Design review of a minibinder for a Flavobacteriaceae LUD domain-containing protein

The binder covered a surface of this LUD domain-containing protein formed by a short strand, the helices beside it and nearby loops. Aromatic and aliphatic side chains lay among many glutamates and several lysines. Every structure and effect described here was computed, and none was confirmed by experiment.

Target sequence: MPKPEIPVDEEFMINFKKNGGKFLYCEDENELRLNFFEILKENQWEKCEAYCSNLEIPKIFKHTKLKFNKNLSACVFLSDCEFLISNTGAILVSSCQMGDKRLADLPLNFIIIAKTSQMIKTIGEGLQKINKKHNRILPTNITTIKTFEEKKDSDFMTYGSTPKNLYLLLLEDL

Starting binder: NEEVEALLEPLEEALENGEISFREFLRRFRRIIRKHKISLRDQWRYLQEFYKFWERLRRRRRRRRRRR

Modelled complex:
């Protein structure tokens, strides 16, 4: 019987960082807004378009000059996620986030908003929770985002190894 | 930034000693960064150093538990 377990939050963040991910911890919604602005400033996205299909996310950031739409030419994909998978450091998403697009179709730059309560141990656990949450209509296109660094050996393409430039805004809700 | 580093050292020590949780460390880390107006670019450097420290701490704890 496995006894010594790494806490889910520590395990996720270690593995997420190993995957090349960037995160900002947000103590509350005010910090979420401030950290979001810092990401925009660092990337000079203050007046860009953000691809965002979630209608609630723009309300959090309604005081920004971002234009929220679903243009694939947008500077950044802005979204929530289903879960954060600690044993792999991956972000679990579905058609609820991506609509009818694949990861490769979306902008290179990602800002993902997640809550600390969305950290879970395994993808199997996540799939079970998704199934339970959507008891009638299971979302399609369930996938994980795990590669966050640009490849040095980049003459190909299709590995899905083109990394997203991804920022995770991790909001404390526990 | 010399002042920020001086504030981070005891915080890392407290985490190493188990005096604060990982979440408490993150909270205090973010507050220090924001109070001192550290750019996001510089923050990534601080986070990289923290990651190296934390990975070493994690390896130490695993070794002690697997000890004979």
């Amino acid at each position: 019987m496995p006894k010594p377990e790494i806490p889910v939050d520590e395990e996720f963040m270690i593995n997420f960082k190993k995957n090349g991910g960037k995160f900002l911890y947000c103590e509350d919604e005010n910090e979420l807004r401030l950290n979001f602005f810092e990401i925009l400033k660092e990337n000079q996205w203050e007046k860009c378009e953000a691809y965002c299909s979630n209608l609630e996310i723009p309300k959090i950031f309604k005081h920004t000059k971002l234009k929220f739409n679903k243009n694939l030419s947008a500077c950044v994909f802005l979204s929530d996620c289903e879960f954060l998978i600690s044993n792999t450091g991956a972000i679990l998403v579905s058609s609820c986030q991506m609509g009818d697009k694949r990861l490769a179709d979306l902008p290179l730059n990602f800002i993902i908003i997640a809550k600390t309560s969305q950290m879970i141990k395994t993808i199997g656990e996540g799939l079970q929770k998704i199934n339970k949450k959507h008891n009638r209509i299971l979302p399609t296109n369930i996938t994980t985002i795990k590669t966050f660094e640009e490849k040095k050996d980049s003459d190909f393409m299709t590995y899905g190894s083109t990394p997203k430039n991804l920022y995770l805004l991790l909001l404390e809700d526990l | 930034n010399e002042e920020v580093e001086a504030l981070l050292e005891p915080l890392e020590e407290a985490l190493e000693n188990g005096e604060i949780s990982f979440r408490e460390f993150l909270r205090r880390f973010r507050r220090i960064i924001r109070k001192h107006k550290i750019s996001l670019r510089d923050q990534w450097r601080y986070l990289q150093e923290f990651y190296k420290f934390w990975e070493r701490l994690r390896r130490r704890r695993r070794r002690r538990r697997r000890r004979r």

The binder met the target with its second and third helices. Each step applied several swaps to the baseline, the best design up to that point.

The first step was Arg23→Asn/Leu40→Lys/Arg65→Val, and the predicted verdict was a severely impaired binder. Binder Arg23 had formed salt bridges with target Asp9 and Glu172, Leu40 had rested against target Leu24, Glu38, Ile39 and Glu42, and Arg65 had met target Pro4. The variant could not be placed reliably. Lost charge pairing and a charge forced against hydrophobic residues were both plausible causes.

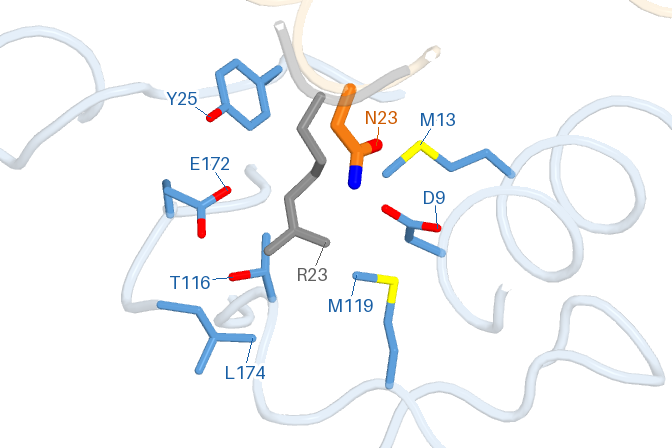
Arg23→Asn overlaid on the earlier pose near target Asp9, Tyr25 and Glu172, with the old side chain gray, the new one orange and target residues blue. Dashes in these pictures mark polar contacts in a single prediction; some don't hold up in repeat predictions, and the text doesn't count them.

Introducing Arg27→Ala/Arg34→Lys/Arg65→Tyr gave looser predicted binding. Ala27 no longer reached target Tyr25. Lys34 only grazed the target, giving up the arginine's salt bridges to target Glu31 and Glu38 and its hydrogen bond to Asn35, while Tyr65 still met target Pro4. Binder Arg30 also lost its bridge to target Glu38, so weaker pairing with this acidic patch may have been the cost.

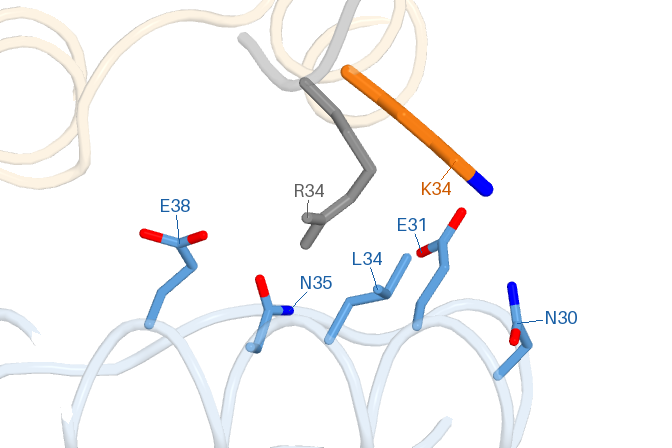
Arg34→Lys near target Glu31, Leu34, Asn35 and Glu38.

Arg30→Lys/Trp44→Phe was examined next, and it enhanced predicted binding. Lys30 stayed against target Tyr25 but traded Asn35 and Glu38 for salt bridges with target Glu27 and Glu31. Phe44 kept the tryptophan's contacts with target Lys22, Phe23, Leu24 and Tyr167 without its hydrogen bond to Glu42, suggesting that the ring mattered more than the bond. Binder Arg23 gained contact with target Tyr25, and Arg34 let go of target Glu38. Both swaps entered the baseline.

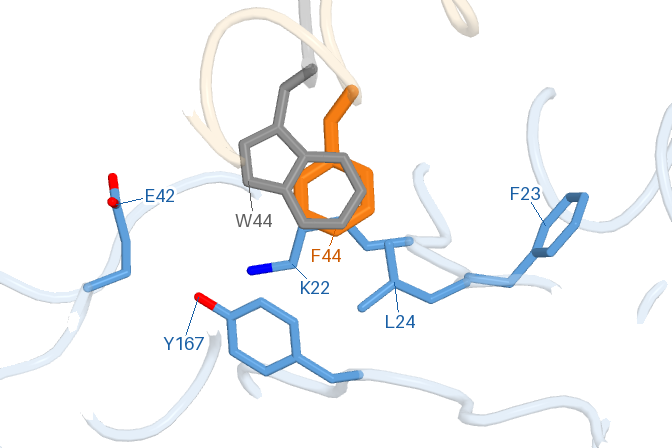
Trp44→Phe among target Lys22, Phe23, Leu24, Glu42 and Tyr167.

Arg23→Tyr/Gln48→Gly was flagged for a predicted loss of affinity. Tyr23 hydrogen-bonded to target Asp9 and lay against Met13 and Tyr25, but a neutral ring could not replace the salt bridges to Asp9 and Glu172. Gly48 only brushed target Lys17, where the glutamine had rested. The missing charge seemed the likelier cause.

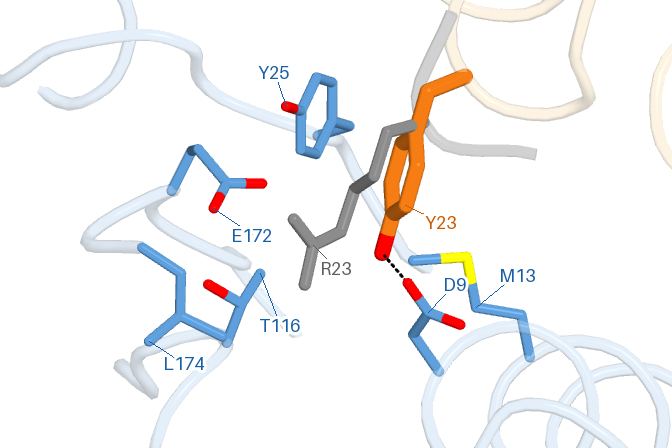
Arg23→Tyr near target Asp9, Met13, Tyr25 and Glu172.

Phe22→Tyr/Phe50→Met was predicted to be detrimental to binding. Tyr22 kept target Glu10 and Met13 but lost Asp9, and binder position 50 had no lasting contact with the target in either form. Binder Arg23 also slipped off target Tyr25, and Gln48 off target Lys17. The added hydroxyl or altered packing within the binder might have shifted the helices.

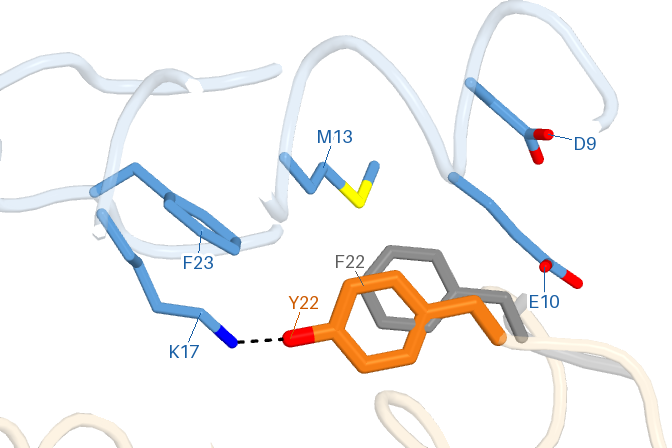
Phe22→Tyr near target Asp9, Glu10 and Met13.

Arg27→Trp/Leu40→His was expected to make the binder far inferior to the baseline. Binder Arg27 had leaned on target Tyr25 and paired with Glu27, while Leu40 had covered target Leu24 and Ile39. No trustworthy complex emerged. Tryptophan removed a charge and histidine brought polarity to a hydrophobic contact, and either could have been responsible.

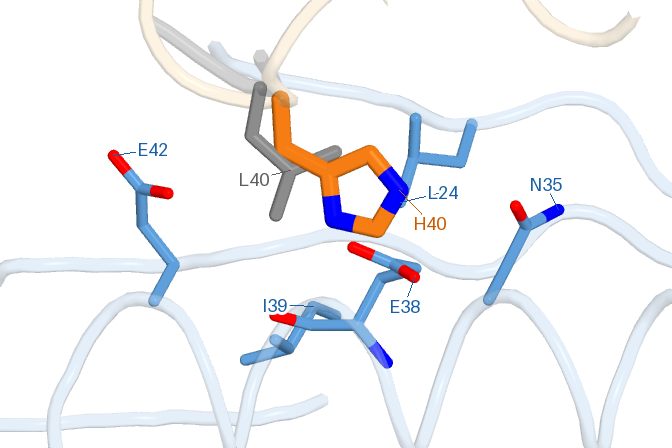
Leu40→His overlaid on the earlier pose near target Leu24, Glu38, Ile39 and Glu42.

For Arg23→His/Gln43→Leu/Arg58→Lys, the computed verdict was a badly impaired binder. Its position on the target was left uncertain. Binder Gln43 had only skimmed target Phe23 and Leu24, whereas Arg58 had lain against target Ile6 and paired with Glu10. Histidine, short and mostly neutral, was probably a poor stand-in for Arg23 between target Asp9 and Glu172, though the other swaps may have contributed.

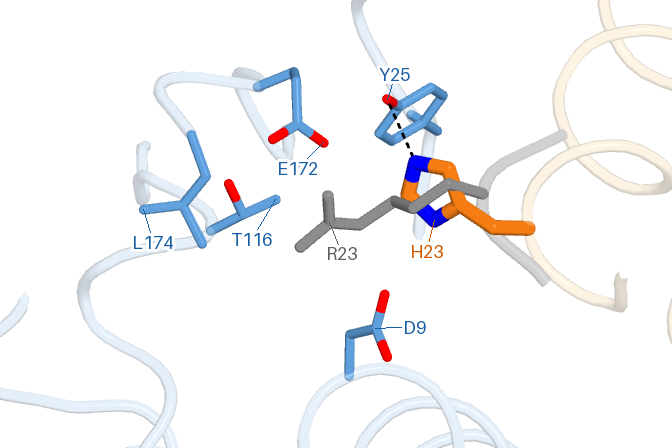
Arg23→His near target Asp9, Tyr25 and Glu172.

With Ala14→Lys/Leu47→Gln, the model showed tighter binding. Binder position 14, on the first helix, stayed clear of the target. Leu47 had made only glancing contact, but Gln47 lay against target Phe23 and hydrogen-bonded to its backbone and to target Lys17. An amide can both donate and accept hydrogen bonds, which suited those partners and plausibly explained the gain, although it was not tested alone. Binder Trp54 also gained a hydrogen bond to target Glu10. Both swaps were carried forward.

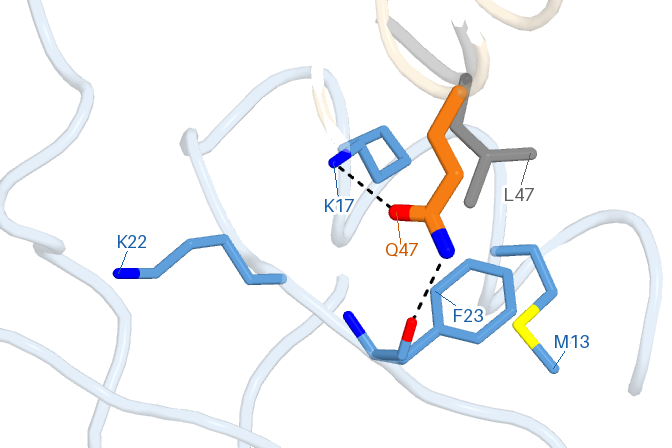
Leu47→Gln near target Met13, Lys17, Lys22 and Phe23.

The next step examined Arg23→Asp/Glu55→Tyr, which greatly diminished predicted binding. The variant found no dependable placement. Aspartate put a negative charge where arginine had bridged target Asp9 and Glu172, presumably inviting repulsion. Tyrosine removed the charge with which binder Glu55 had paired with target Lys18.

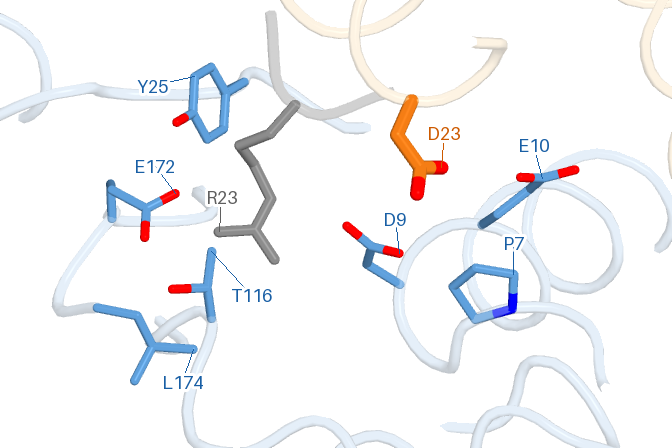
Arg23→Asp overlaid on the earlier pose near target Asp9, Glu10, Tyr25 and Glu172.

Arg23→Gly/Leu40→Ala drew a flag for a large predicted affinity loss. Again the complex could not be modelled with confidence. Glycine left nothing to pair with target Asp9 and Glu172, and alanine offered little to cover target Leu24 and Ile39. Since neither added bulk or charge, missing interactions or a less stable helix seemed likelier than a clash.

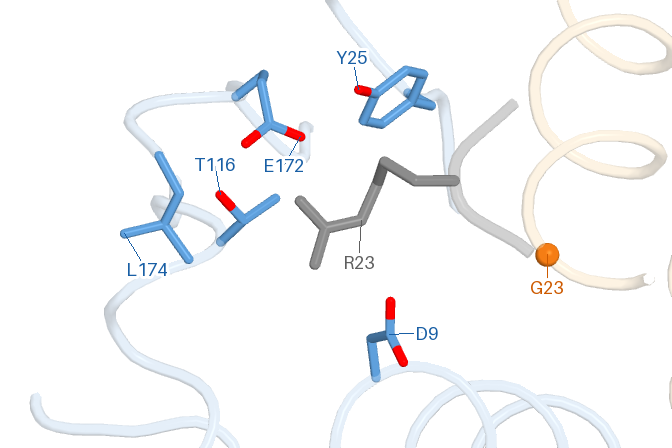
Arg23→Gly overlaid on the earlier pose near target Asp9, Tyr25, Thr116 and Glu172.

Gln48→Gly/Tyr51→Leu/Glu55→Asp was predicted to be beneficial for binding. Leu51 kept the tyrosine's contacts with target Met13, Lys17 and Phe23 but left Ile14. Asp55 preserved both the contact with target Ile14 and the salt bridge to Lys18, and position 48 remained marginal. Binder Phe44 gained a backbone hydrogen bond to target Lys17, perhaps because smaller side chains let the third helix settle closer. All three swaps joined the baseline, so Gly48, also part of an earlier losing step, was evidently tolerable here.

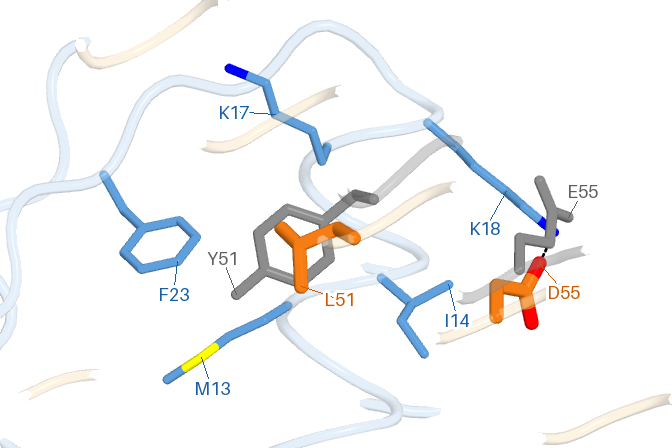
Tyr51→Leu and Glu55→Asp near target Met13, Ile14, Lys17, Lys18 and Phe23.

Ile33→Met/Arg62→Ile left the binder on par with the baseline in predicted binding. Neither position engaged the target consistently before or after, which fitted the flat result. The baseline stood.

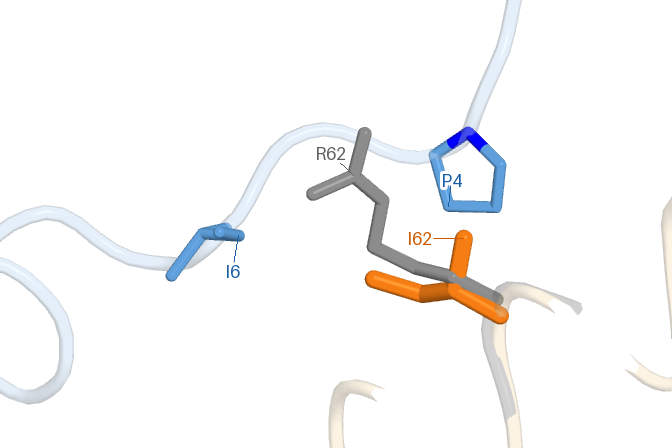
Arg62→Ile with target Pro4 and Ile6.

For Arg31→Lys/Leu51→Met, the predicted verdict was an equivalent binder. Lys31 lost the arginine's salt bridge to target Glu27, while Met51 kept the leucine's partners and added target Ile14. The changes may have been minor or may have cancelled, and neither was kept.

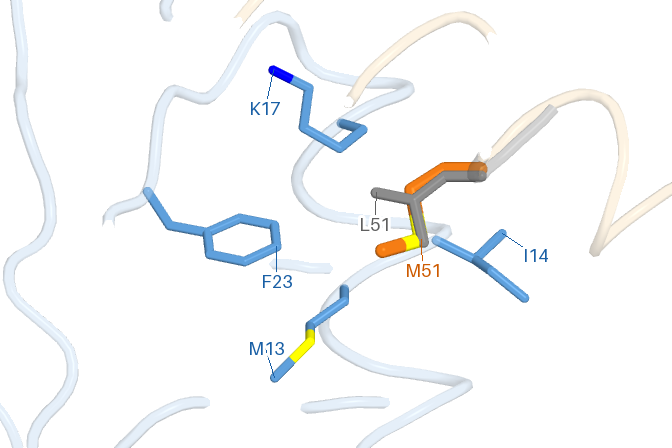
Leu51→Met near target Met13, Ile14, Lys17 and Phe23.

Introducing Arg34→Glu/Leu51→Pro gave much looser predicted binding. Glu34 replaced a salt bridge to target Glu31 with a close approach of like charges. Pro51 lost target Met13, Lys17 and Phe23, and proline also tends to disrupt a helix. The binder shifted on the target, with its Arg23 losing close packing against target Asp9 and Tyr25, and its Leu26 moving from target Met13 to Phe23.

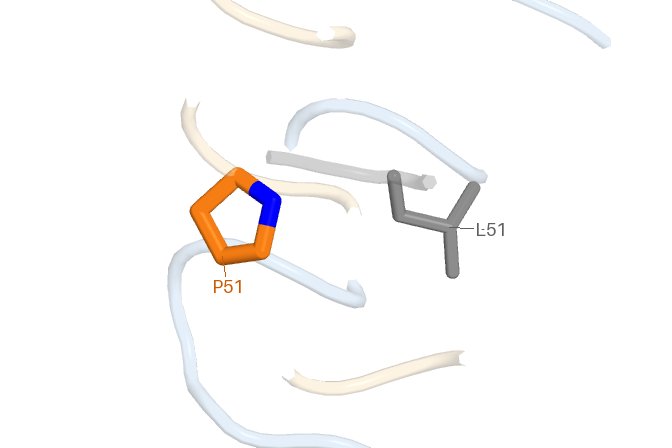
Leu51→Pro, with the old binder overlaid on the new pose and no target residue near enough to draw.

When Leu51→Phe/Arg65→Trp was examined, predicted binding was essentially unaffected. Phe51 retained the leucine's contacts and added target Ile14, and Trp65 spread over target Pro2, Lys3 and Pro4. Binder Phe44, however, lost its backbone hydrogen bond to target Lys17. The extra contact brought no net gain, and the baseline stayed.

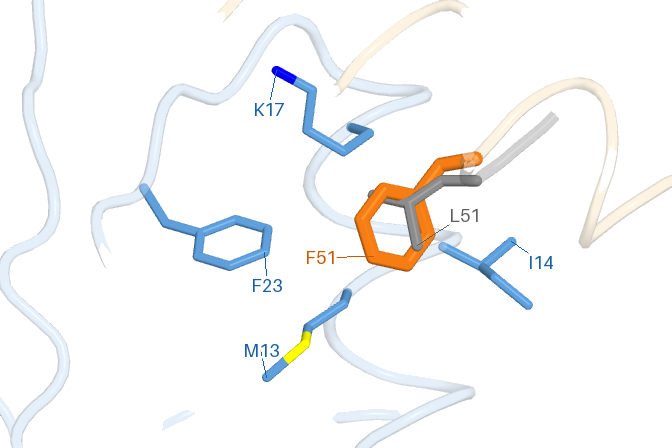
Leu51→Phe near target Met13, Ile14, Lys17 and Phe23.

Arg23→Ile/Arg34→Val/Leu40→Phe was flagged for a predicted affinity loss. Ile23 kept only target Tyr25 and Val34 fell out of contact, removing the salt bridges to target Asp9, Glu172 and Glu31. Phe40 held all the leucine's partners and reached target Tyr167, although binder Phe44 lost target Phe23. The lost charges offered the simplest explanation, leaving the worth of Phe40 unresolved.

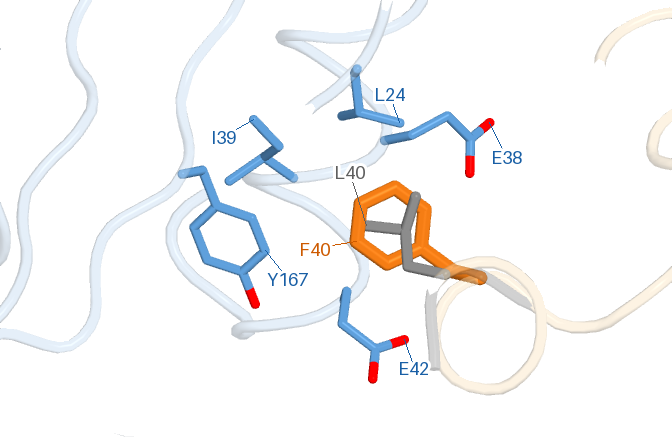
Leu40→Phe among target Leu24, Glu38, Ile39, Glu42 and Tyr167.

Arg27→Ala/Leu51→Gly/Arg59→Asn was expected to make the binder inferior to the baseline. Ala27 gave up the salt bridge to target Glu27, and Gly51 left target Met13, Lys17 and Phe23 without that side chain's cover. Binder Phe44 also lost its backbone bond to target Lys17. Asn59 removed a positive charge from beside target Lys18, but any relief was apparently outweighed.

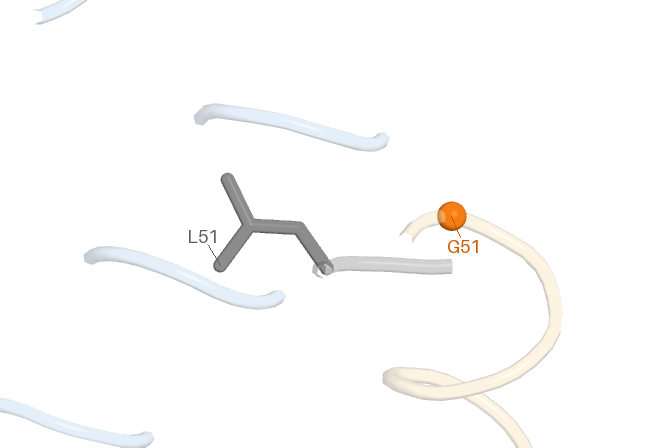
Leu51→Gly, with the old binder overlaid on the new pose and no target residue near enough to draw.

The best design overall carried Ala14→Lys/Arg30→Lys/Trp44→Phe/Leu47→Gln/Gln48→Gly/Tyr51→Leu/Glu55→Asp. It was predicted to bind far better than the starting binder, with a confidently modelled interface.

Final binder: NEEVEALLEPLEEKLENGEISFREFLRRFKRIIRKHKISLRDQFRYQGEFLKFWDRLRRRRRRRRRRR

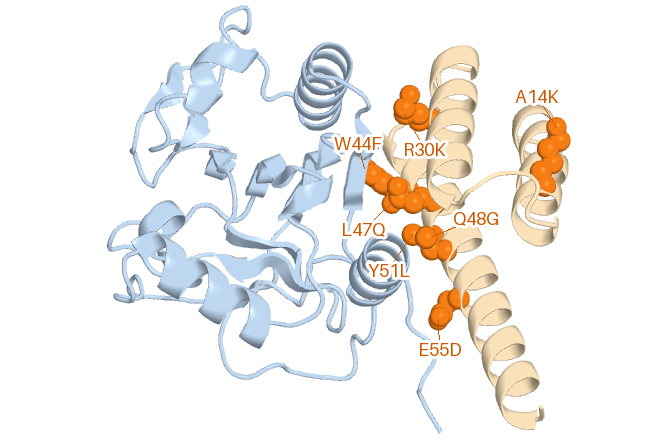
The whole final complex, with the target pale blue, the binder pale orange and side chains that differ from the start shown as orange spheres.

Taken together, the predictions favored a binder that covered the target's hydrophobic strand and matched the charges around it, though no swap was tested alone. On the binder's second helix, they favored arginine at 23 to bridge target Asp9 and Glu172, since every step that replaced it lost ground. Arg27, Lys30 and Arg34 supplied positive charge for target Glu27 and Glu31, while Phe22 and Leu26 covered target Met13.

On the third helix, they favored leucine at 40 against target Leu24 and Ile39, and phenylalanine at 44 against target Phe23, Leu24 and Tyr167. Glutamine at 47 served target Lys17 and the Phe23 backbone, Trp54 met target Glu10, and an acid at 55 paired with target Lys18. Position 51 appeared to need a hydrophobic side chain, with leucine, methionine and phenylalanine faring similarly.

The changes to avoid, by these predictions, were neutral or acidic residues at binder positions 23 and 34, loss of the charge at 27, polar or very small residues at 40, and proline or glycine at 51. Swaps at 33 and 62, and added bulk at 65, brought no evident benefit.